The target is a DUF6894 domain-containing protein from Methylobacterium, and the sequence used here may be a single domain of it: MPVERYRFHCTDGEHAVIDRTGRWVRNPELIWSHAERVAREVMDSCGSQLDWSEWIVDIHDSKGRRAGMLNFTDVRDERQAA

The site spans several β-strands and their adjoining loops. The binder is a nanobody of 119 residues, which starts as: QVQLVESGGGLVQAGGSLRLSCAASGSVINILMMGWYRQAPGKQRELVATILDNGKTNYADSVKGRFTISRDNAKNTVYLQMNSLKPEDTAVYYCRHNQFVDGRILSYWGQGTQVTVSS

Folding the sequences together gives this model.
């Protein structure tokens, strides 16, 4: 499968945390597990008690088109995912 | 590049209803948020309602329970159903879209549609 660079931007529709580096992904199904990690890292860094209900990971493919969207509120607890 | 065209405004009696539509045309990509704002003469433009791409909605307190925002993503169109209209709802209503383009959030605005509510 071809390797493609995806961007994992976080946004509430007005503001954004821009993914300037991106991630090279061979299997596109893996974008979801990386998006979960990105959202978790943002919430852990900024305060998990904050209201994240408007925040998403807006996943863009190498052409800048939306490849997926993950709500921050849908991110599973790592303890439960194991 | 992106143009927003509002429709559905007009004159209506208090207690009546109107449905506003806003269709986006052009290079529409990665919509993050669509919304409605209004401006009455001599007043600042104010938020009326927004709908995020994840479906979350927000309303101004003055319209909660009377107005409903909805969208049709296949048509890049946002709607505002306005019920139980009051004279204080009289304003020019503007459509807004936020889109994520080339690592930036860009805002587009419509030209506005007049809503007049008579007592």
């Amino acid at each position: 499968m071809p390797v493609e660079r995806y961007r994992f931007h976080c946004t509430d529709g007005e503001h954004a945390v821009i993914d300037r580096t991106g991630r090279w992904v061979r299997n596109p199904e893996l974008i979801w597990s990386h998006a979960e990690r990105v959202a978790r890292e943002v919430m852990d860094s900024c305060g998990s008690q904050l209201d994240w209900s408007e925040w998403i990971v807006d996943i863009h493919d190498s052409k800048g088109r939306r490849a997926g969207m993950l709500n921050f509120t849908d991110v599973r607890d790592e303890r439960q995912a194991a | 590049q992106v143009q927003l065209v509002e429709s559905g405004g007009g004159l209506v009696q208090a207690g009546g209803s109107l449905r506003l539509s806003c269709a986006a045309s052009g290079s529409v990509i990665n919509i993050l948020m669509m919304g409605w704002y209004r401006q009455a003469p001599g007043k600042q433009r104010e938020l009326v309602a927004t709908i995020l791409d994840n479906g979350k909605t927000n309303y101004a307190d003055s319209v909660k329970g009377r107005f409903t925002i909805s969208r049709d993503n296949a048509k890049n169109t946002v709607y505002l159903q306005m019920n139980s209209l009051k004279p204080e709802d009289t304003a020019v209503y503007y459509c807004r879209h936020n889109q994520f383009v080339d690592g930036r959030i860009l805002s587009y605005w419509g030209q506005g549609t007049q809503v007049t509510v008579s007592s």

Residues are numbered sequentially along each chain, not by an antibody scheme. All structures and effects on binding described here are computed predictions, with no laboratory measurement behind them.

Initially, the binder's CDR1 loop meets target T11, G13, G64 and R66. CDR2 covers target S53, E54, I56, M69 and N71 and also reaches R66, while CDR3 lies against target H9, I18, D58, H60 and the loop from G13 to A16. Each variant is made from, and compared with, the current lead, at first the starting design.

L32F in CDR1 with F100L in CDR3 is predicted to diminish binding sharply. In the lead, L32 rests against target T11 and G13, and F100 covers target H9, A16, I18, D58 and H60. The variant cannot be placed reliably, so crowding at 32 and lost aromatic surface at 100 both remain possible causes.

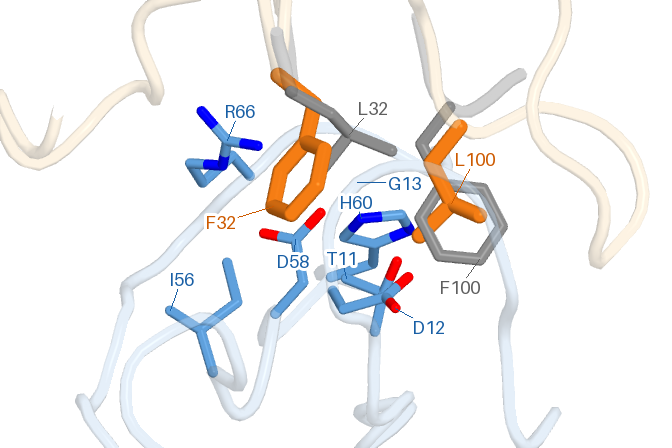
L32F and F100L overlaid on the lead's pose near target T11, G13, D58 and H60, with old side chains gray, new ones orange and target residues blue. Only one of the repeated predictions is pictured each time, with dashes for its possible hydrogen bonds; only those that persist from model to model count as bonds in the text.

Pairing N30T in CDR1 with N58R in CDR2 is expected to hurt. N30 hydrogen-bonds to the backbone of target G64 and R66, and N58 to target E54. Either interaction could be disturbed, but no dependable pose shows what the replacements do.

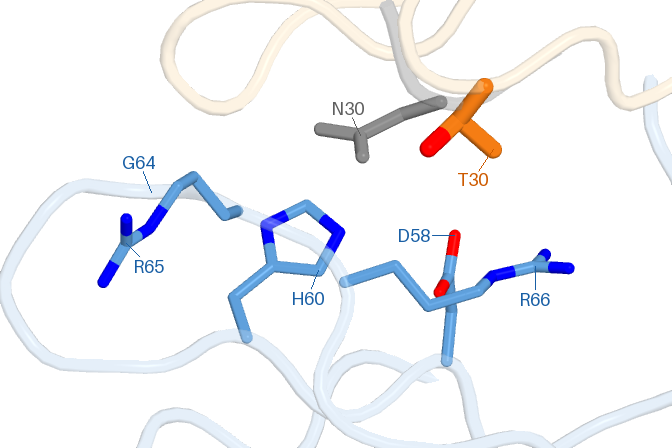
N30T beside target G64, R65 and R66.

With L32Q and the CDR3 mutation I105T, the modelled interaction gets much weaker. L32 contacts target T11 and G13, and I105 lies on target E14 and H15. The new pose is uncertain, though making both side chains polar plausibly costs hydrophobic packing.

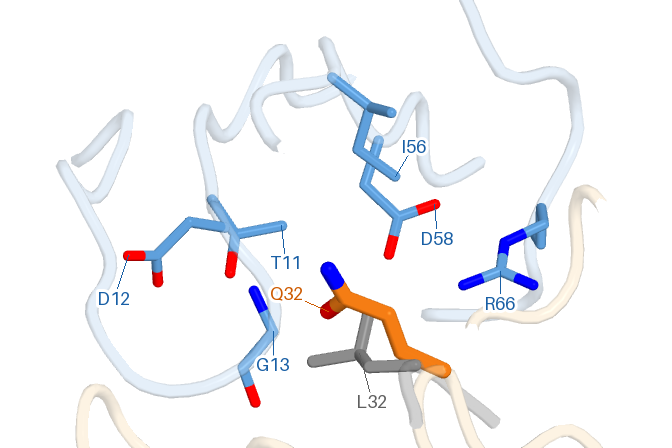
L32Q overlaid on the lead's pose near target T11 and G13.

The variant carrying I29L in CDR1 and N54L in CDR2 is expected to be a far weaker binder. I29 only grazes target R65, whereas N54 sits against target I56 and M69 and hydrogen-bonds to target N71 and the S53 backbone. A leucine side chain cannot make such bonds, but without a trustworthy pose neither mutation can be singled out.

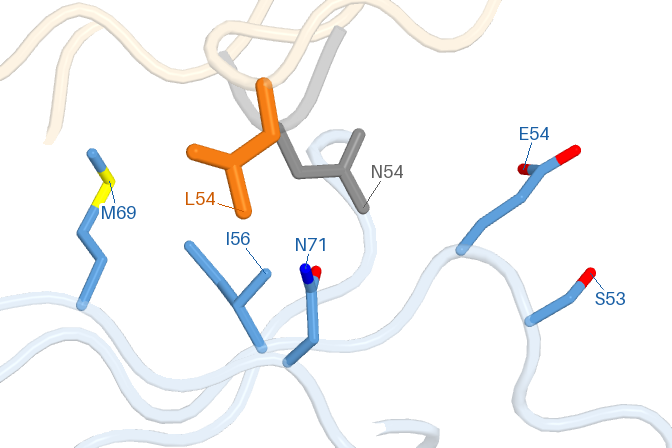
N54L among target S53, I56, M69 and N71.

L52Q in CDR2 with I105Y is predicted to boost binding. Position 52 gives up its packing against target E54 and only brushes target I56, M69 and N71. Position 105 leaves target E14 and H15 to spread across H9, T11, A16, I18 and D58, hydrogen-bonding to D58. The tyrosine takes over part of the surface that F100 covered, and binder R96 gains a hydrogen bond to the target G13 backbone. A ring tipped with a hydroxyl seems suited to this patch, where nonpolar surface borders a carboxylate, although the two mutations are not tested apart. Both are carried forward.

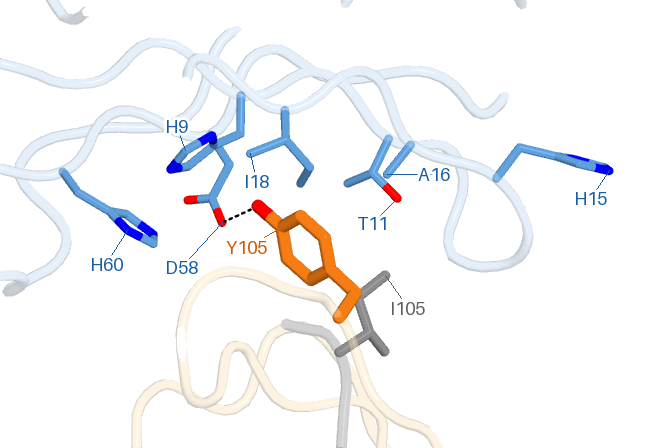
I105Y with target H9, T11, A16, I18 and D58.

Combining L32V with R96D in CDR3 is expected to hurt badly. L32 now packs against target T11 and I56, while R96 bonds to the target G13 backbone and forms a salt bridge with target E14. No reliable pose emerges, but valine has less reach, and aspartate would probably be repelled by the acidic loop.

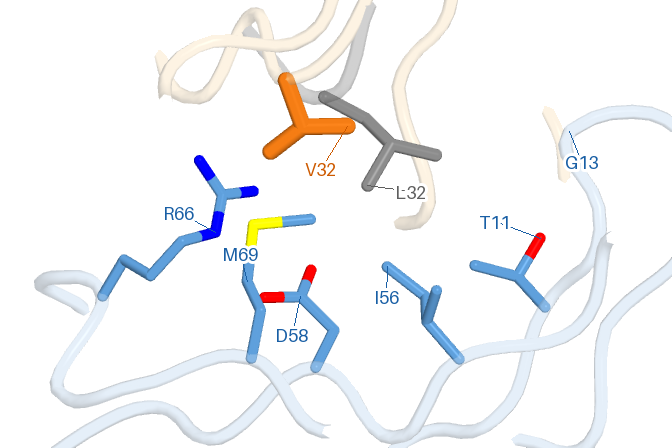
L32V overlaid on the lead's pose near target T11 and I56.

Y105S alone makes the modelled interaction far weaker. Serine keeps a hydroxyl but lacks the ring that covers the patch around target T11, A16 and I18, and is probably too short to reach target D58. The variant's placement is unresolved, yet the result points to the tyrosine as an anchor.

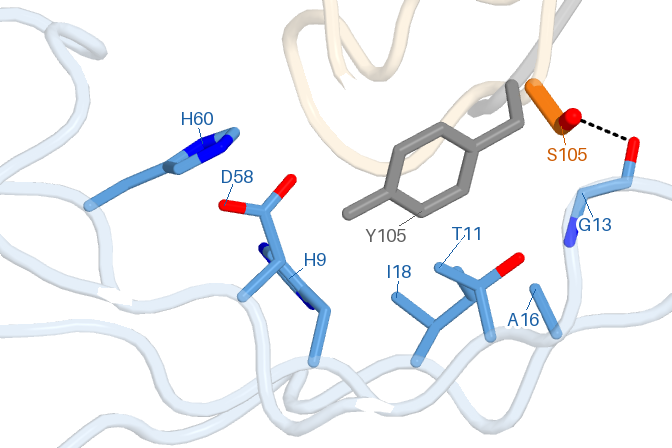
Y105S facing target T11, A16, I18 and D58.

Together, L32R and N58G are predicted to diminish binding greatly. L32 lies on target T11 and I56, whereas N58 now scarcely meets target E54. A long, charged side chain may fit poorly at 32 and glycine may loosen CDR2, though the complex is too uncertain to tell.

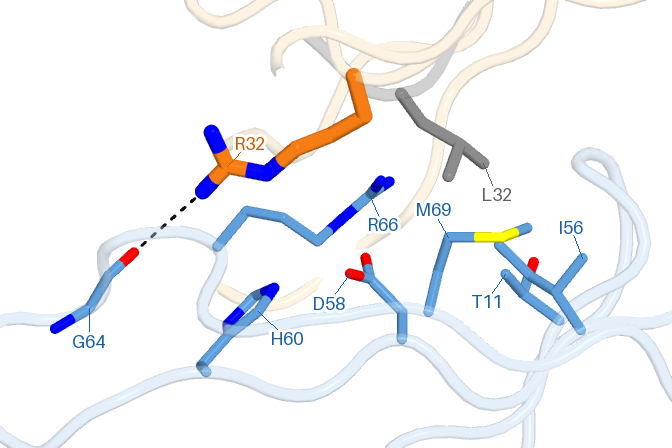
L32R near target T11, I56, D58 and R66.

Q52N with Y105I is expected to give a much weaker binder. Position 52 exchanges faint contacts for equally faint ones with target D12 and E54. Isoleucine at 105 touches only target H15 and A16, without the bond to target D58, and binder I31 and R96 lose hydrogen bonds to target R66 and G13, respectively. Given Y105S, losing the tyrosine is a likely contributor.

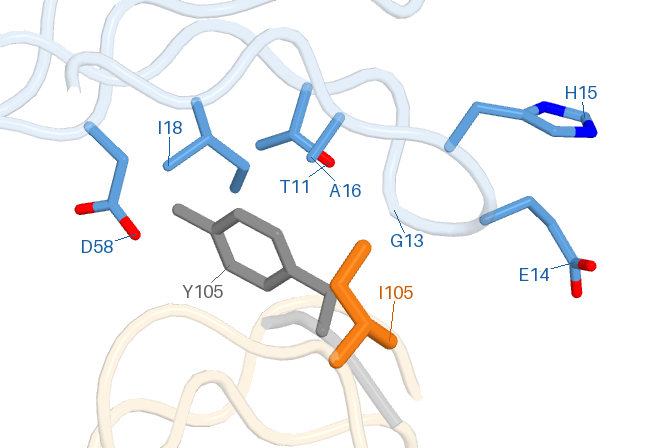
Y105I with target H15, A16 and D58.

N58R on its own is expected to help. Where asparagine hardly reaches target E54, the longer, positive arginine packs against it and forms a salt bridge, which probably explains the gain. It joins the current lead. Its earlier setback may reflect the accompanying N30T or the different background.

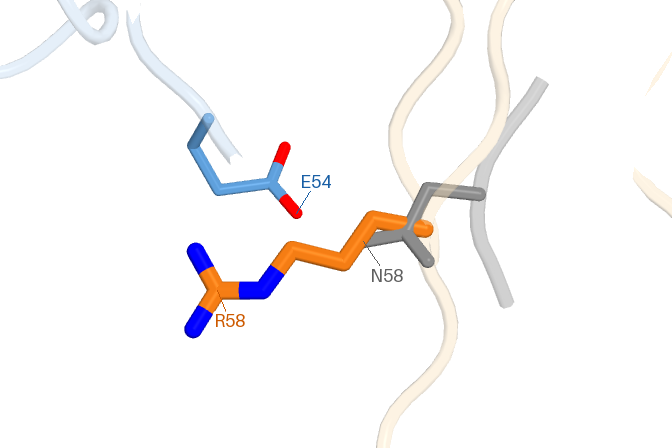
N58R beside target E54.

With N54L and the CDR3 mutation N98S, the modelled interaction gets stronger. N54 by now only packs against target M69, so leucine has no interface hydrogen bonds to forfeit, and it extends the contact to target R66 and G68. That may be why it fares differently than it did alongside I29L. Serine at 98 keeps the hydrogen bond to the target G13 backbone and also nestles against that glycine. Elsewhere, L32 gains packing against target D58 and M69, and framework Y37 bonds to target E54, while N30 loses bonds to target G64 and R66. Both mutations are kept, their separate contributions unknown.

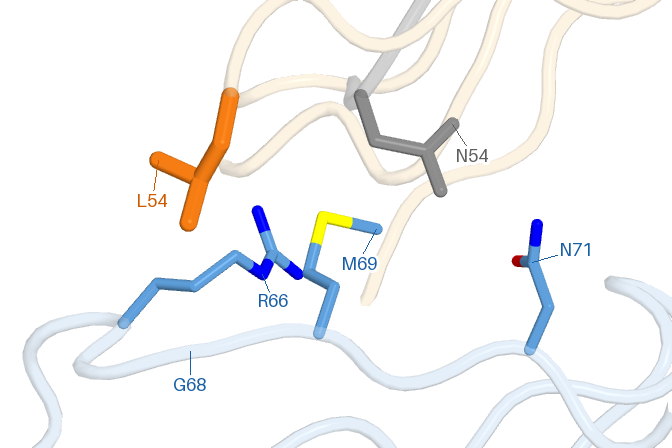
N54L against target R66, G68 and M69.

Y105R is predicted to diminish binding severely. Arginine could in principle pair with target D58, the tyrosine's hydrogen-bond partner, but no credible pose results. Opposite charge apparently cannot replace the ring's broad packing.

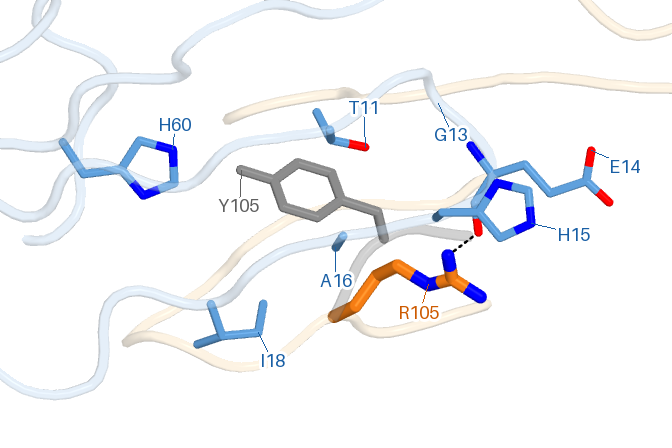
Y105R near target T11, E14, A16 and I18.

The CDR3 pair Y105I and L106Q is expected to hurt considerably. Isoleucine leaves the tyrosine's patch for target G13, E14 and H15, and position 106 loses its slight touch on target G13. The binder shifts, restoring N30's hydrogen bonds but separating L32 from target D58 and M69 and breaking the bond from Y37 to target E54. This suggests that the mutated stretch helps orient the whole nanobody.

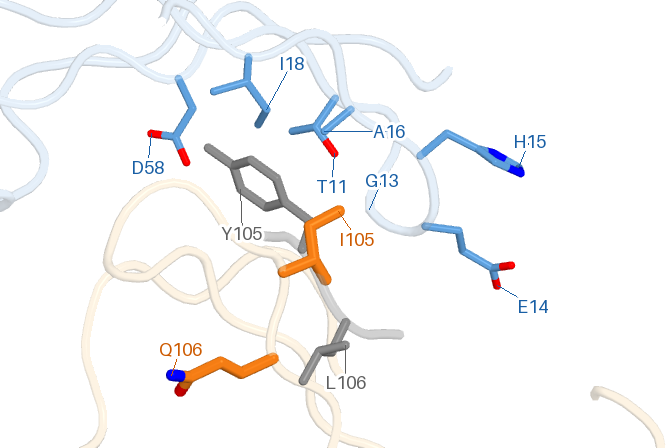
Y105I and L106Q beside target G13, E14 and H15.

The CDR2 variant D53F is expected to be a far weaker binder. Aspartate packs against target R66 and forms a salt bridge with it, whereas phenylalanine touches target R66 and M69 but has no charge. The same L32 and Y37 contacts disappear as N30's bonds return. Added hydrophobic surface seems a poor trade for the ion pair.

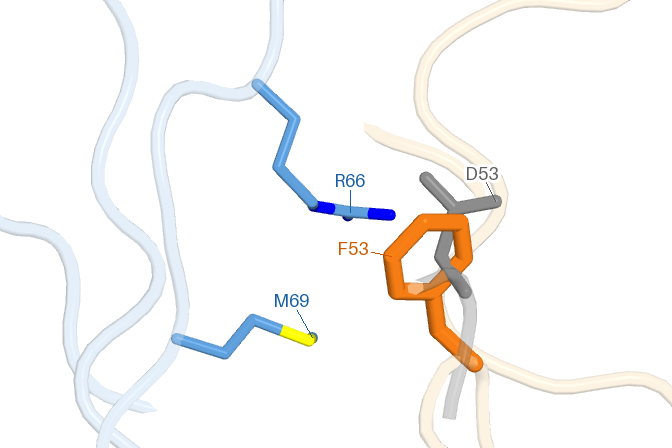
D53F with target R66 and M69.

Under L54H, the modelled interaction gets weaker. Of leucine's contacts with target R66, G68 and M69, histidine retains only M69. Binder R58 gains a hydrogen bond to target S53, apparently too little to offset the reduced packing.

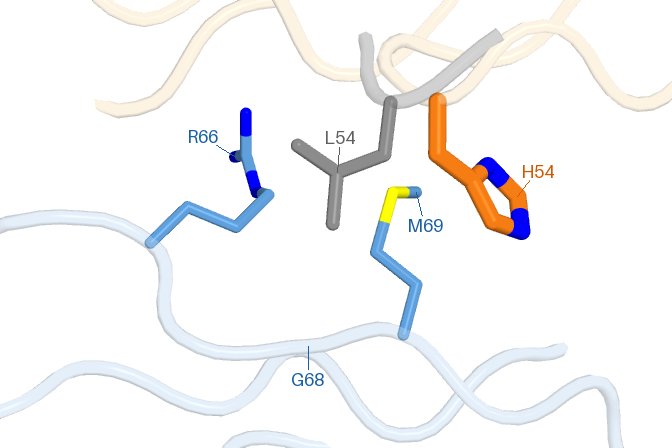
L54H beside target R66, G68 and M69.

S98N with G103D, both in CDR3, is predicted to diminish binding markedly. Asparagine merely skims target G13, where serine both bonds and packs. Position 103, previously just grazing target I18, makes a salt bridge with target R7, but the pose moves, and L32 parts from target D58 and Y37 from target E54. A new ion pair need not improve the interface as a whole.

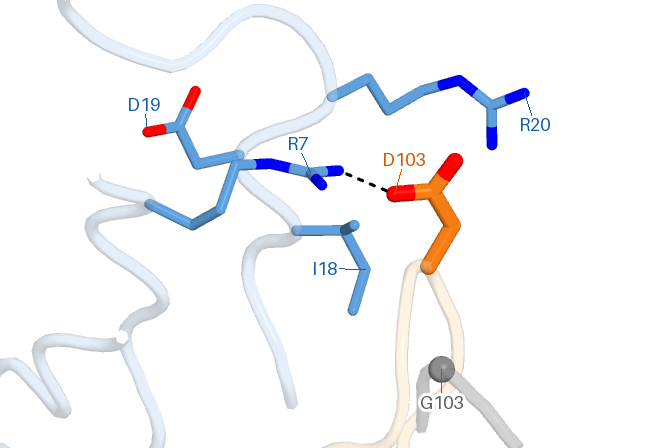
G103D near target R7 and I18.

D53A is expected to hurt. Alanine touches target M69 but gives up the packing and salt bridge with target R66, and the binder shifts, again losing L32 and Y37 contacts. Since both a small and a large nonpolar replacement fall short, the charge probably matters, with phenylalanine's bulk perhaps adding to the cost.

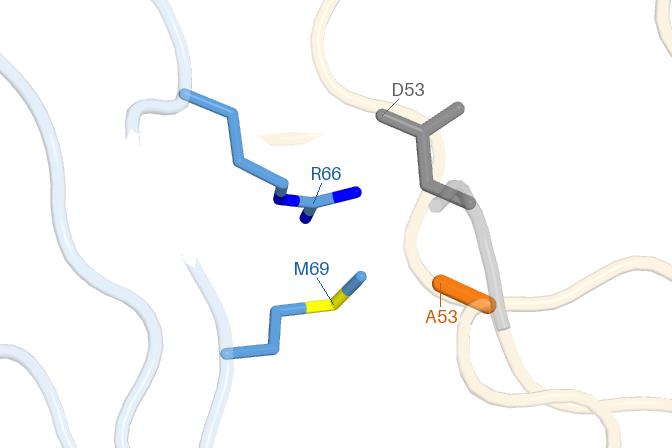
D53A with target R66 and M69.

Y105F together with L106D makes the modelled interaction much weaker. Phenylalanine lacks the hydroxyl that bonds to target D58 and settles on target T11 and the loop from G13 to A16. Position 106 loses its light contact with target G13, and the displaced binder sheds L32 and Y37 contacts. The missing hydroxyl may be responsible, but so may an aspartate near the acidic target loop.

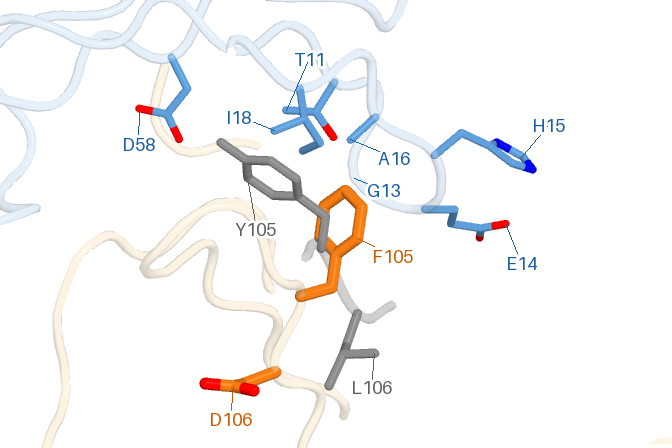
Y105F and L106D near target T11, E14, A16 and D58.

The best design overall carries L52Q, N54L, N58R, N98S and I105Y. Its interface is confidently predicted, and it is expected to be a far stronger binder than the starting design. Its sequence is: QVQLVESGGGLVQAGGSLRLSCAASGSVINILMMGWYRQAPGKQRELVATIQDLGKTRYADSVKGRFTISRDNAKNTVYLQMNSLKPEDTAVYYCRHSQFVDGRYLSYWGQGTQVTVSS

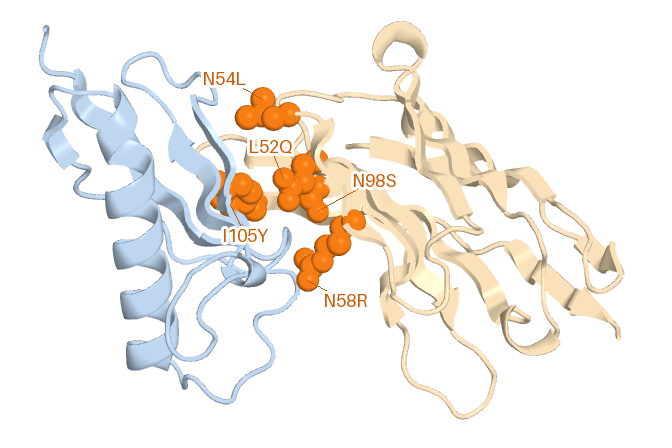
The final complex, with the target pale blue, the binder pale orange and side chains that differ from the start as orange spheres.

Against this target, the predictions favor a tyrosine at binder position 105, with its ring across target H9, T11, A16 and I18 and a hydrogen bond to target D58. Around it, F100 covers target H9 and H60, a small polar S98 fits against target G13, and L32 packs on target T11, D58 and M69. In CDR2 they favor aspartate at 53 for target R66, leucine at 54 for the surface around target G68 and M69, and arginine at 58. In the final model, R58 bonds to the target S53 backbone, while target E54 takes a salt bridge from R96 and a hydrogen bond from Y37. Further polar links join Q52 to target N71, K56 to target D74 and the I31 backbone to target R66.

The predictions disfavor replacing Y105, making position 53 nonpolar or putting histidine at 54. Changing L32 and reversing the charge of R96 also look unfavorable, although these are tested only in pairs. More generally, they favor new contacts that preserve the existing anchors over those gained at their expense.